Side-chain recognition between a minibinder and an archaeal DUF3850 domain

Target, an archaeal DUF3850 domain-containing protein: MIIHELKTVNPYFNDIWNRIKNFDVRLNDRDFKVNDYVLLREFDPTTLNKYLFREILCRIYYIFKDSKFLKKNIIIIGIHIIEKVRLK

Starting minibinder, 89 residues: MLSEAQERLQAADTPDERFDIAEEAVEDDDLDSDTLEQIAEEVLAKDEDDSDETLDRMGDVIAKLAKRGGLNLDRLLGKYVRFRAARRQ

Predicted structure:
């Protein structure tokens, strides 16, 4: 699939949805590249342990993975919102 | 000024015919990026609500376009994600 689907928990999901932040911090567990697309899927990992009803399609414009500043295998991706989606 | 693929697309009567044309077009190295985008946009617009199989075929066409490079896929992927969301329950 050409879109990286990413479980994204609150408050970070909501901060991106409201354009308060334009980056995502996560495990570097796949081959992220600038201009790749990510679908951030709102997820509740605790009470519900399921996807909720919002998604954000973004494009990666920047990748920061400097182990001098980040724990091993952690990456920061800078993202532009393309589409905000509400599921039924 | 239409390409051969676009002329065939105008004559197609079914989703299967349109996707066959689109799938062939994305493998044609001689078609330019603007023509490929127009073909994908037309097939997506005509077949957006057809079936889950059709949605999967659209995803595959877009994936091949992404591998080819040289295209800005924001609009196509935005539409695809919206259509996919509408079919999820």
């Amino acid at each position: 699939m050409i879109i990286h689907e990413l479980k994204t928990v609150n408050p970070y999901f909501n901060d991106i949805w409201n354009r308060i932040k334009n980056f995502d911090v996560r495990l570097n567990d796949r081959d992220f590249k600038v201009n790749d697309y990510v679908l951030l899927r709102e997820f509740d990992p605790t009470t519900l342990n399921k996807y909720l009803f919002r998604e954000i399609l973004c494009r990666i414009y920047y990748i920061f993975k400097d182990s001098k500043f980040l724990k091993k295998n952690i990456i920061i991706i800078g993202i532009h919102i393309i589409e905000k989606v509400r599921l039924k | 000024m239409l390409s051969e693929a676009q002329e065939r697309l105008q004559a197609a009567d079914t989703p299967d015919e349109r996707f066959d044309i689109a799938e062939e077009a994305v493998e044609d190295d001689d078609l330019d990026s603007d023509t490929l985008e127009q073909i994908a946009e037309e097939v997506l617009a005509k077949d957006e609500d057809d079936s889950d199989e059709t949605l999967d075929r659209m995803g595959d066409v877009i994936a091949k376009l992404a591998k080819r490079g040289g295209l800005n896929l924001d609009r196509l992927l935005g539409k695809y994600v919206r259509f996919r969301a509408a079919r999820r329950q």

The site lay mostly on the target's strands, where nonpolar side chains (Ile2, Ile3, Tyr37, Leu57, Ile82) were accompanied by charged ones (Glu5, Arg41, Glu55, Arg59, Glu83). The binder approached mainly through its fifth helix. All structures and binding effects described here were computational predictions, with no experimental measurement behind them. Each round was compared with the template, the best design up to that point.

Round 1 combined p.Ala63Met in helix 4 with p.Ala85Leu and p.Arg88Trp in helix 5, and predicted binding was sharply reduced. Binder Arg88 had formed salt bridges with target Glu5 and Glu55, which a neutral indole cannot do. Both binder alanines had made little or no contact. The variant had no reliable pose, so the lost charge was only a plausible cause.

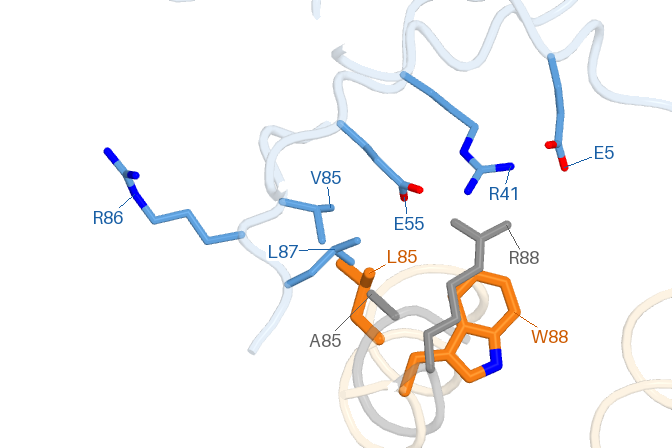
Replacements p.Ala85Leu and p.Arg88Trp, laid onto the template's pose near target Glu5, Glu55 and Leu87, with old side chains gray, new ones orange and target residues blue. The close-ups each come from a single predicted structure, whose polar contacts are dashed; some don't hold up in repeat predictions, and the text doesn't count them.

In round 2, p.Asp74Lys, p.Tyr80Leu and p.Arg88Ile were predicted to be strongly deleterious. Binder Asp74 had hydrogen-bonded to target Tyr37 and paired with target Arg59, where lysine would bring like charges together. Isoleucine removed the charge at binder position 88, while Tyr80 had only grazed target Met1. No dependable complex emerged.

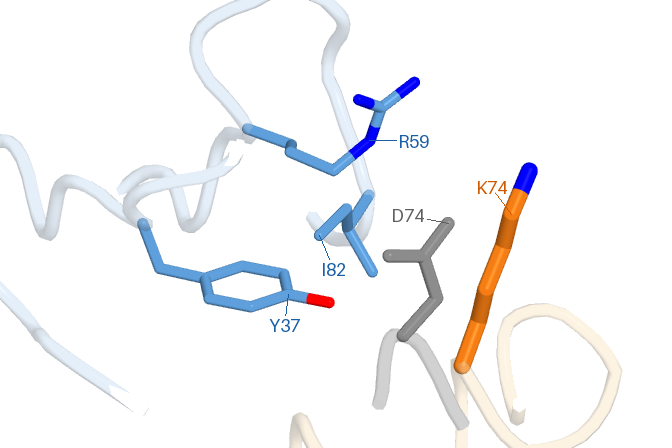
Replacement p.Asp74Lys beside target Tyr37, Arg59 and Ile82.

Round 3 introduced p.Leu73Glu, p.Arg84Ile and p.Ala85Phe, and computed binding went down steeply. Binder Leu73 had rested on target Tyr37, and binder Arg84 had paired with target Glu5. A nonpolar contact thus acquired a charge while an ionic one lost its charge, although the pose was too uncertain to show which mattered.

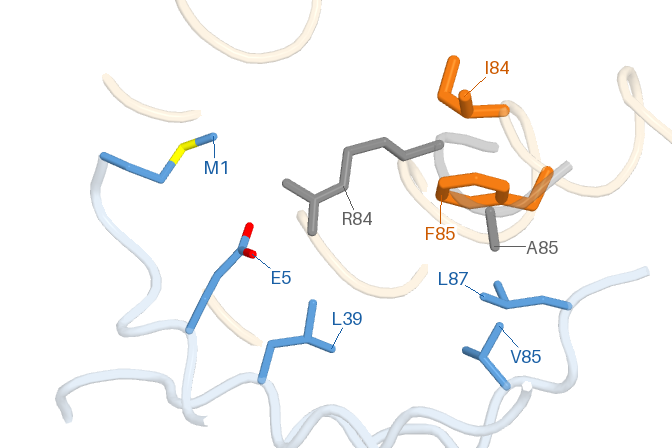
Replacements p.Ala85Phe and p.Arg84Ile, laid onto the template's pose near target Glu5, Leu39 and Leu87.

With p.Ile62Phe, p.Leu73Glu and p.Gly78Arg, the round 4 variant was expected to be a weaker binder. Binder Glu73 reached target Tyr37 and Arg59, and binder Arg78 engaged target Glu83 and the Ile82 backbone, while Phe62 made no lasting contact. However, the pose shifted: binder Asp74 lost its hydrogen bonds to target Tyr37, and binder Leu77 left target Ile3. The new pairings apparently did not repay these losses.

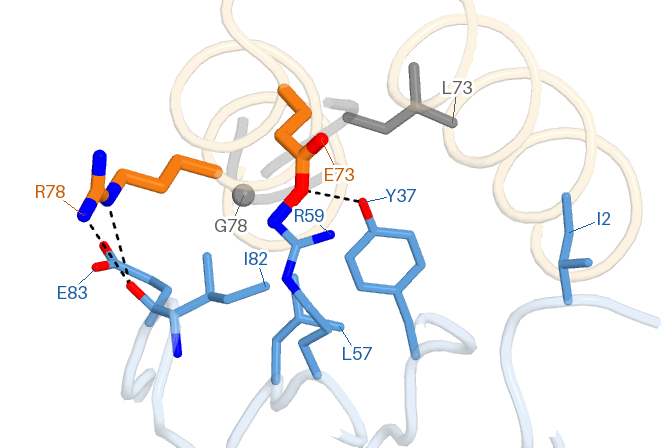
Replacements p.Leu73Glu and p.Gly78Arg with target Tyr37, Arg59, Ile82 and Glu83.

Round 5, comprising p.Leu73Tyr, p.Asp74Asn and p.Ala86Val, was predicted to diminish binding greatly. Asparagine resembles aspartate in shape but lacks the charge that had paired binder position 74 with target Arg59. Tyrosine added bulk beside target Tyr37, and binder Ala86 had lain outside the interface. No pose could be assigned with confidence.

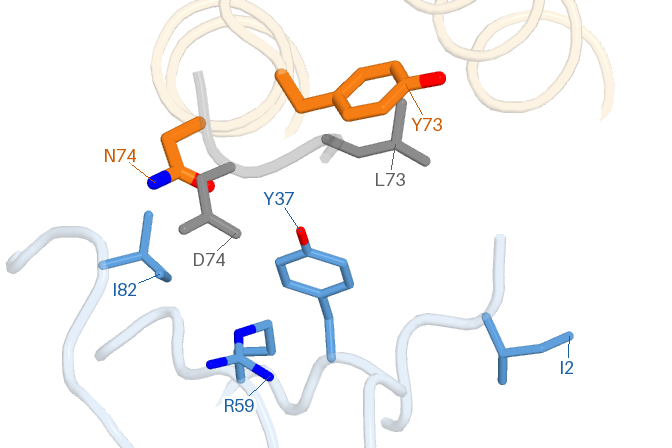
Replacements p.Asp74Asn and p.Leu73Tyr near target Tyr37, Arg59 and Ile82.

Round 6 brought p.Leu55Val in helix 4 with p.Arg75Asp and p.Gly78Ala in helix 5, and computed binding went up substantially. Of the three, only binder Ala78 made steady contact, lying against target Glu83. Binder Asp74, Tyr80 and Val81 gained packing on target Tyr37, Ile3 and Glu83, respectively, although binder Leu73 lost its backbone hydrogen bond. Alanine favors a helix more than glycine does and may have steadied this one, but its share was not isolated. All three replacements entered the template.

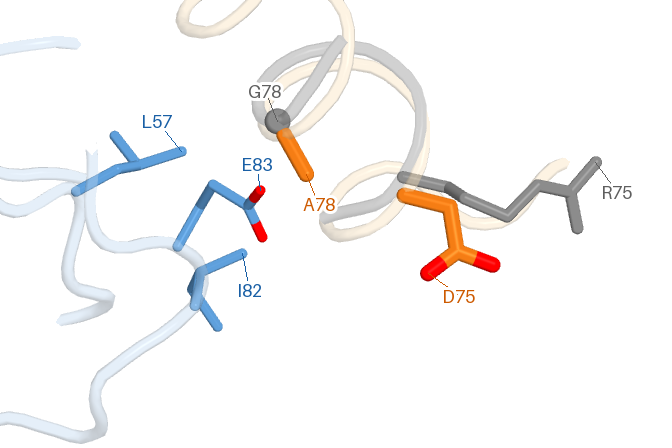
Replacements p.Gly78Ala and p.Arg75Asp, shown with target Leu57, Ile82 and Glu83.

In round 7, p.Asp56Glu, p.Arg88Asp and p.Gln89Thr left predicted binding reduced. Charge reversal at binder position 88 removed the salt bridge to target Glu55, and the terminal Thr89 only brushed target Lys88, against which glutamine had packed. Binder Glu56 made no steady contact. Arg88 had sat near the like charge of target Arg41, but relieving this seemed insufficient compensation.

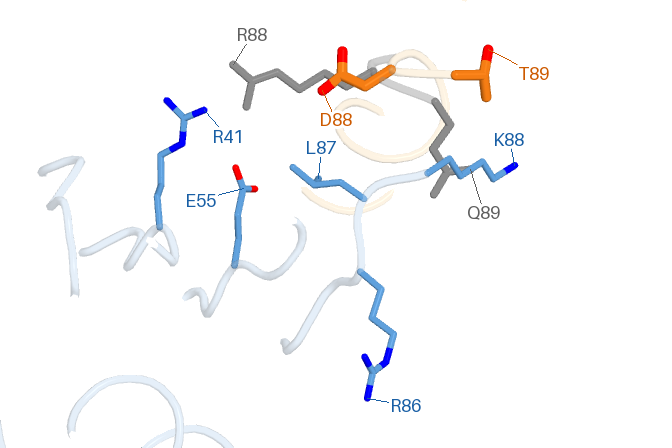
Replacements p.Arg88Asp and p.Gln89Thr near target Arg41, Glu55 and Lys88.

Round 8 tested p.Leu73Phe, p.Asp74Gln and p.Arg84Lys, which were predicted to be highly deleterious. Binder Phe73 packed on target Met1 and Tyr37, but Gln74 retained only the contact with target Ile82. Binder Arg84 had by then bridged target Glu5 and Glu55 while lying on Leu39, whereas lysine reached Glu5 alone. Arginine's broad guanidinium group was probably better suited to spanning the carboxylates.

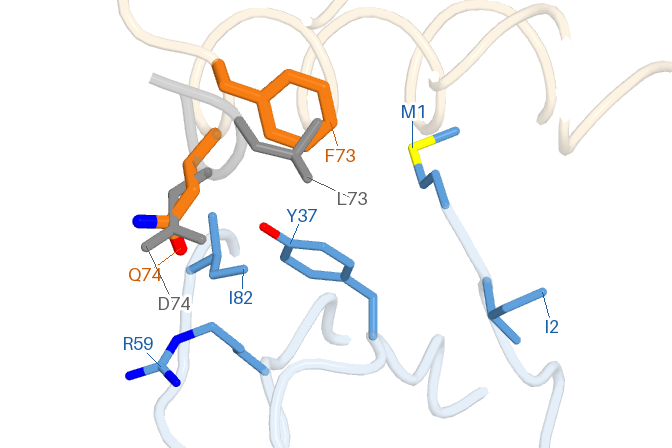
Replacements p.Asp74Gln and p.Leu73Phe with target Met1, Tyr37, Arg59 and Ile82.

The round 9 replacements were p.Gly59Met, p.Ala78Tyr and p.Gln89Ile, and the variant was expected to be a much weaker binder. It yielded no trustworthy pose. A rigid ring may have fitted poorly where binder Ala78 had met target Glu83. Alternatively, methionine may have disturbed helix 4, or the loss of the glutamine against target Lys88 may have contributed.

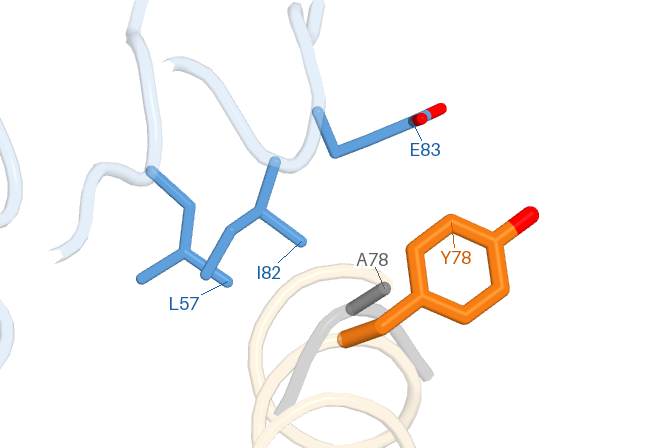
Replacement p.Ala78Tyr beside target Leu57, Ile82 and Glu83.

Round 10 joined p.Leu73Gln, p.Arg88Glu and p.Gln89Asn, and computed binding fell markedly. Binder Gln73 still packed on target Tyr37, but residues 88 and 89 lost their hold on target Glu55 and Lys88. As in round 7, an acid at binder position 88 could not replace the salt bridge, and it may have been repelled by the target's glutamate.

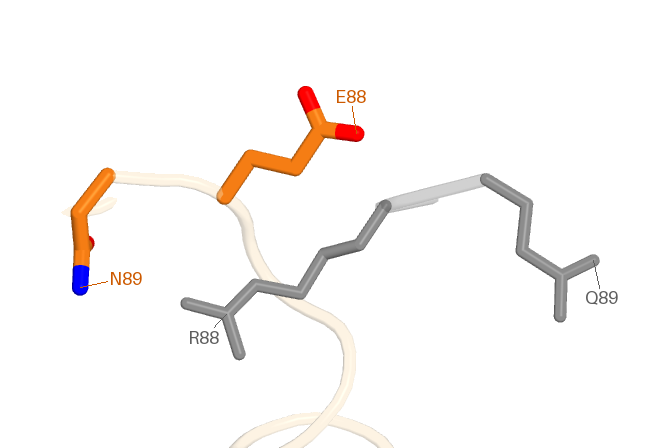
Replacements p.Arg88Glu and p.Gln89Asn, with the old binder laid onto the new pose and no target residue near enough to draw.

In round 11, p.Ala63Glu and p.Lys67Glu in helix 4, with p.Leu71Pro in the following loop, were predicted to diminish binding. None of the original residues had made steady target contact, and binder Glu63 only skimmed target Met1 and Ile2. Binder Val81 lost its packing on target Glu83. The contacts explained little, though proline may have altered the loop leading into helix 5.

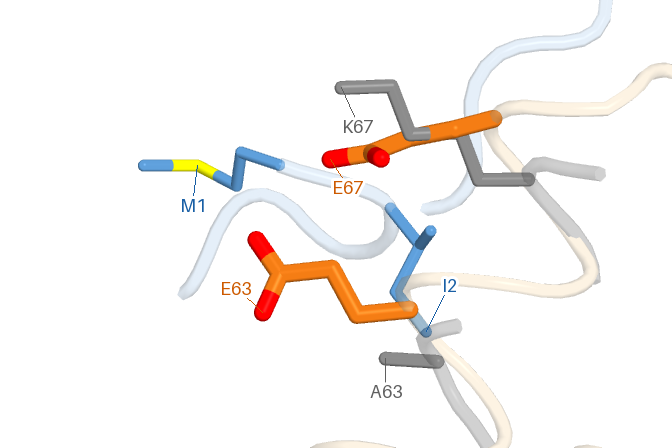
Replacements p.Ala63Glu and p.Lys67Glu near target Met1 and Ile2, with the old binder laid onto the new pose.

Round 12 combined p.Ala63Glu, p.Ala78Arg and p.Arg82His, and predicted binding was improved. Binder Glu63 now packed on target Met1 and hydrogen-bonded to its backbone. Binder Arg78 lay along target Ile82 and Glu83, bonding to the backbone of the former and forming a salt bridge with the latter. Binder His82 exchanged the earlier salt bridge to Glu83 for a hydrogen bond. Glu63 and Arg78 had each appeared in an unsuccessful variant, so their value probably depended on the accompanying residues. All three were carried into the template.

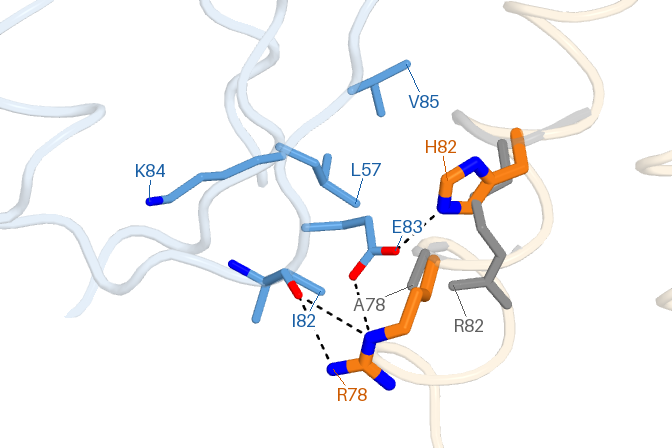
Replacements p.Ala78Arg and p.Arg82His with target Ile82, Glu83 and Val85.

Round 13 applied p.Val55Leu, p.Asp74Thr and p.Arg84Ala, a set predicted to be severely deleterious. The first restored an original residue that had made no steady contact. The others removed the binder charges paired with target Arg59 and with target Glu5 and Glu55. Losing both anchors could explain why no convincing pose was found.

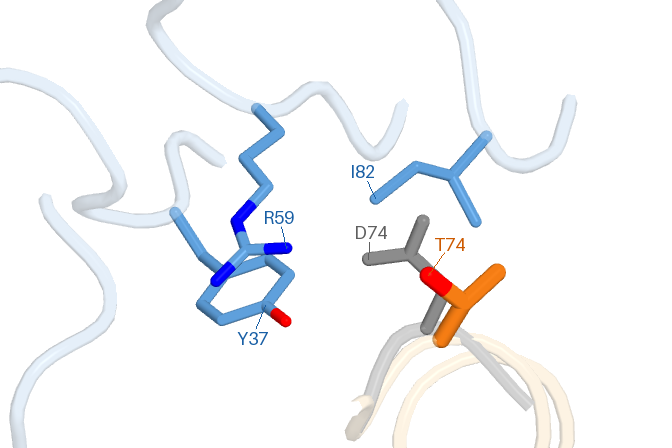
Replacement p.Asp74Thr near target Tyr37, Arg59 and Ile82.

In round 14, p.Asp74Thr was accompanied by p.Val81Thr and p.His82Phe, and computed binding went far down. Binder Thr74 kept a hydrogen bond to target Tyr37 but lost the backbone bond and the salt bridge to target Arg59. Binder Thr81 placed a hydroxyl against nonpolar target Leu57 and Val85, and binder Phe82 could not hydrogen-bond to target Glu83. Several contacts with target Met1 also disappeared, despite new contacts near target Glu5 and Arg41.

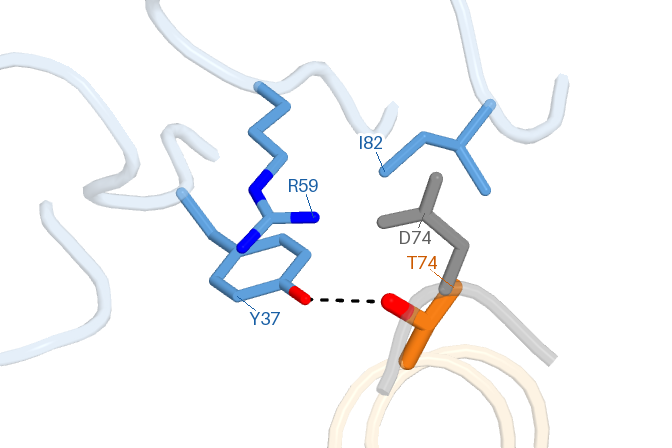
Replacement p.Asp74Thr, shown with target Tyr37, Arg59 and Ile82.

With p.Asp60Glu, p.Arg78Asn and p.Tyr80Ile in round 15, predicted binding was greatly reduced. Short, neutral asparagine could not reproduce the salt bridge from binder Arg78 to target Glu83, and isoleucine replaced the ring that had lain on target Ile3. Binder Asp60 had scarcely reached target Met1. Without a reliable pose, the effects could not be separated.

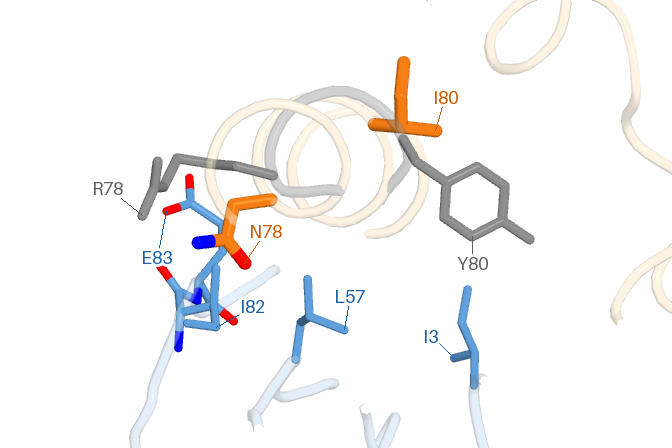
Replacements p.Arg78Asn and p.Tyr80Ile, laid onto the template's pose near target Ile3, Ile82 and Glu83.

Round 16 made the replacements p.Leu73Ala, p.Asp74Glu and p.Arg78Lys, giving what was expected to be a far weaker binder. Binder Glu74 preserved the salt bridge to target Arg59 but lost the backbone hydrogen bond with target Tyr37. Binder Lys78 packed on target Ile82 and Glu83 without arginine's polar bonds. Binder Ala73 packed on target Met1, while binder Ile62 and Glu63 ceased to. Both charges were conserved, which suggested that side-chain geometry also mattered.

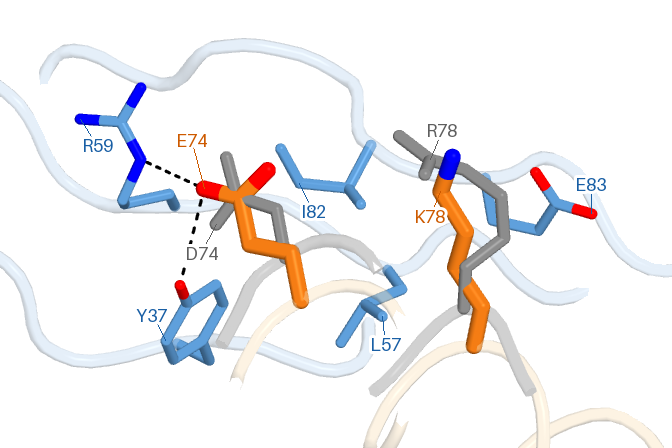
Replacements p.Asp74Glu and p.Arg78Lys with target Tyr37, Arg59, Ile82 and Glu83.

In round 17, p.Asp56Val, p.Leu73Tyr and p.Arg88Asp were predicted to diminish binding considerably. Binder Asp88 again lost the pairing with target Glu55, Val56 made no steady contact, and Tyr73 hardly met target Tyr37. Though unchanged, binder Asp74 lost its backbone bond to Tyr37 and binder Glu63 its packing on target Met1, so the disturbance seemed to spread beyond the replaced residues.

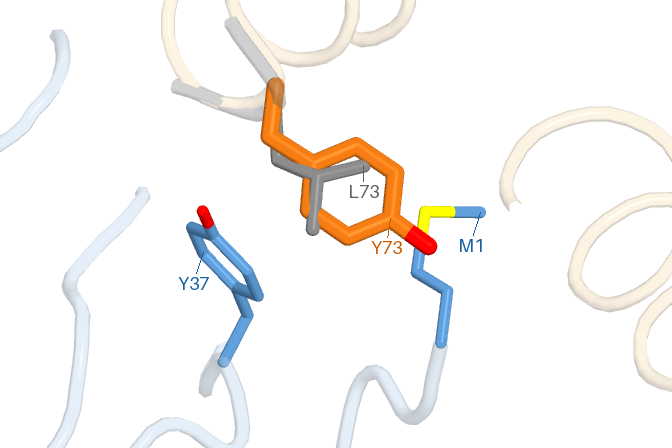
Replacement p.Leu73Tyr near target Met1 and Tyr37.

The best design overall was the template from round 12: MLSEAQERLQAADTPDERFDIAEEAVEDDDLDSDTLEQIAEEVLAKDEDDSDETVDRMGDVIEKLAKRGGLNLDDLLRKYVHFRAARRQ

It carried p.Leu55Val, p.Ala63Glu, p.Arg75Asp, p.Gly78Arg (by way of alanine) and p.Arg82His. It was expected to be a much stronger binder than the starting design, and its interface was modelled with confidence.

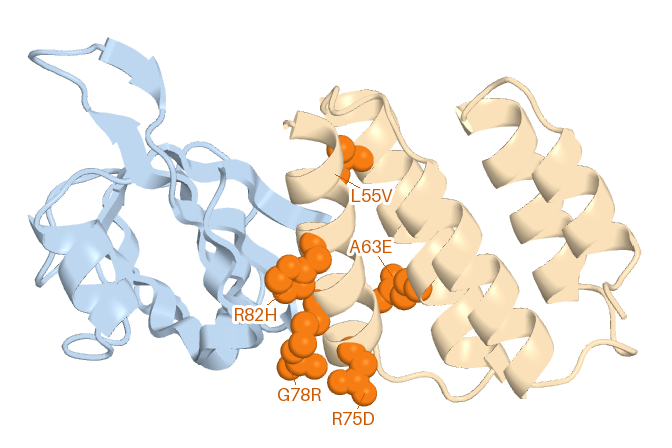
The final complex, with the target pale blue, the binder pale orange and side chains differing from the start as orange spheres.

Because replacements always came in groups, the preferences of single positions remained inferences. The predictions favored a helix with a nonpolar center, in which binder Leu77, Tyr80 and Val81 covered target Met1, Ile3, Tyr37, Leu57 and Val85, flanked by closely matched charges. At one end they favored aspartate at binder position 74, facing target Tyr37 and Arg59. At the other they favored arginines at 84 and 88, facing target Glu5 and Glu55. The best combination also met target Ile82 and Glu83 with binder Arg78, added a hydrogen bond to Glu83 from His82, and held target Met1 with Ile62 and Glu63.

The changes to avoid, on these predictions, were neutralizing or reversing the charges at binder positions 74, 84 and 88, and assuming that glutamate could stand in for Asp74 or lysine for Arg78 or Arg84. Every variant that replaced binder Leu73 also fared worse, despite that residue's modest contacts. New interactions appeared most useful when they left the existing anchors in place.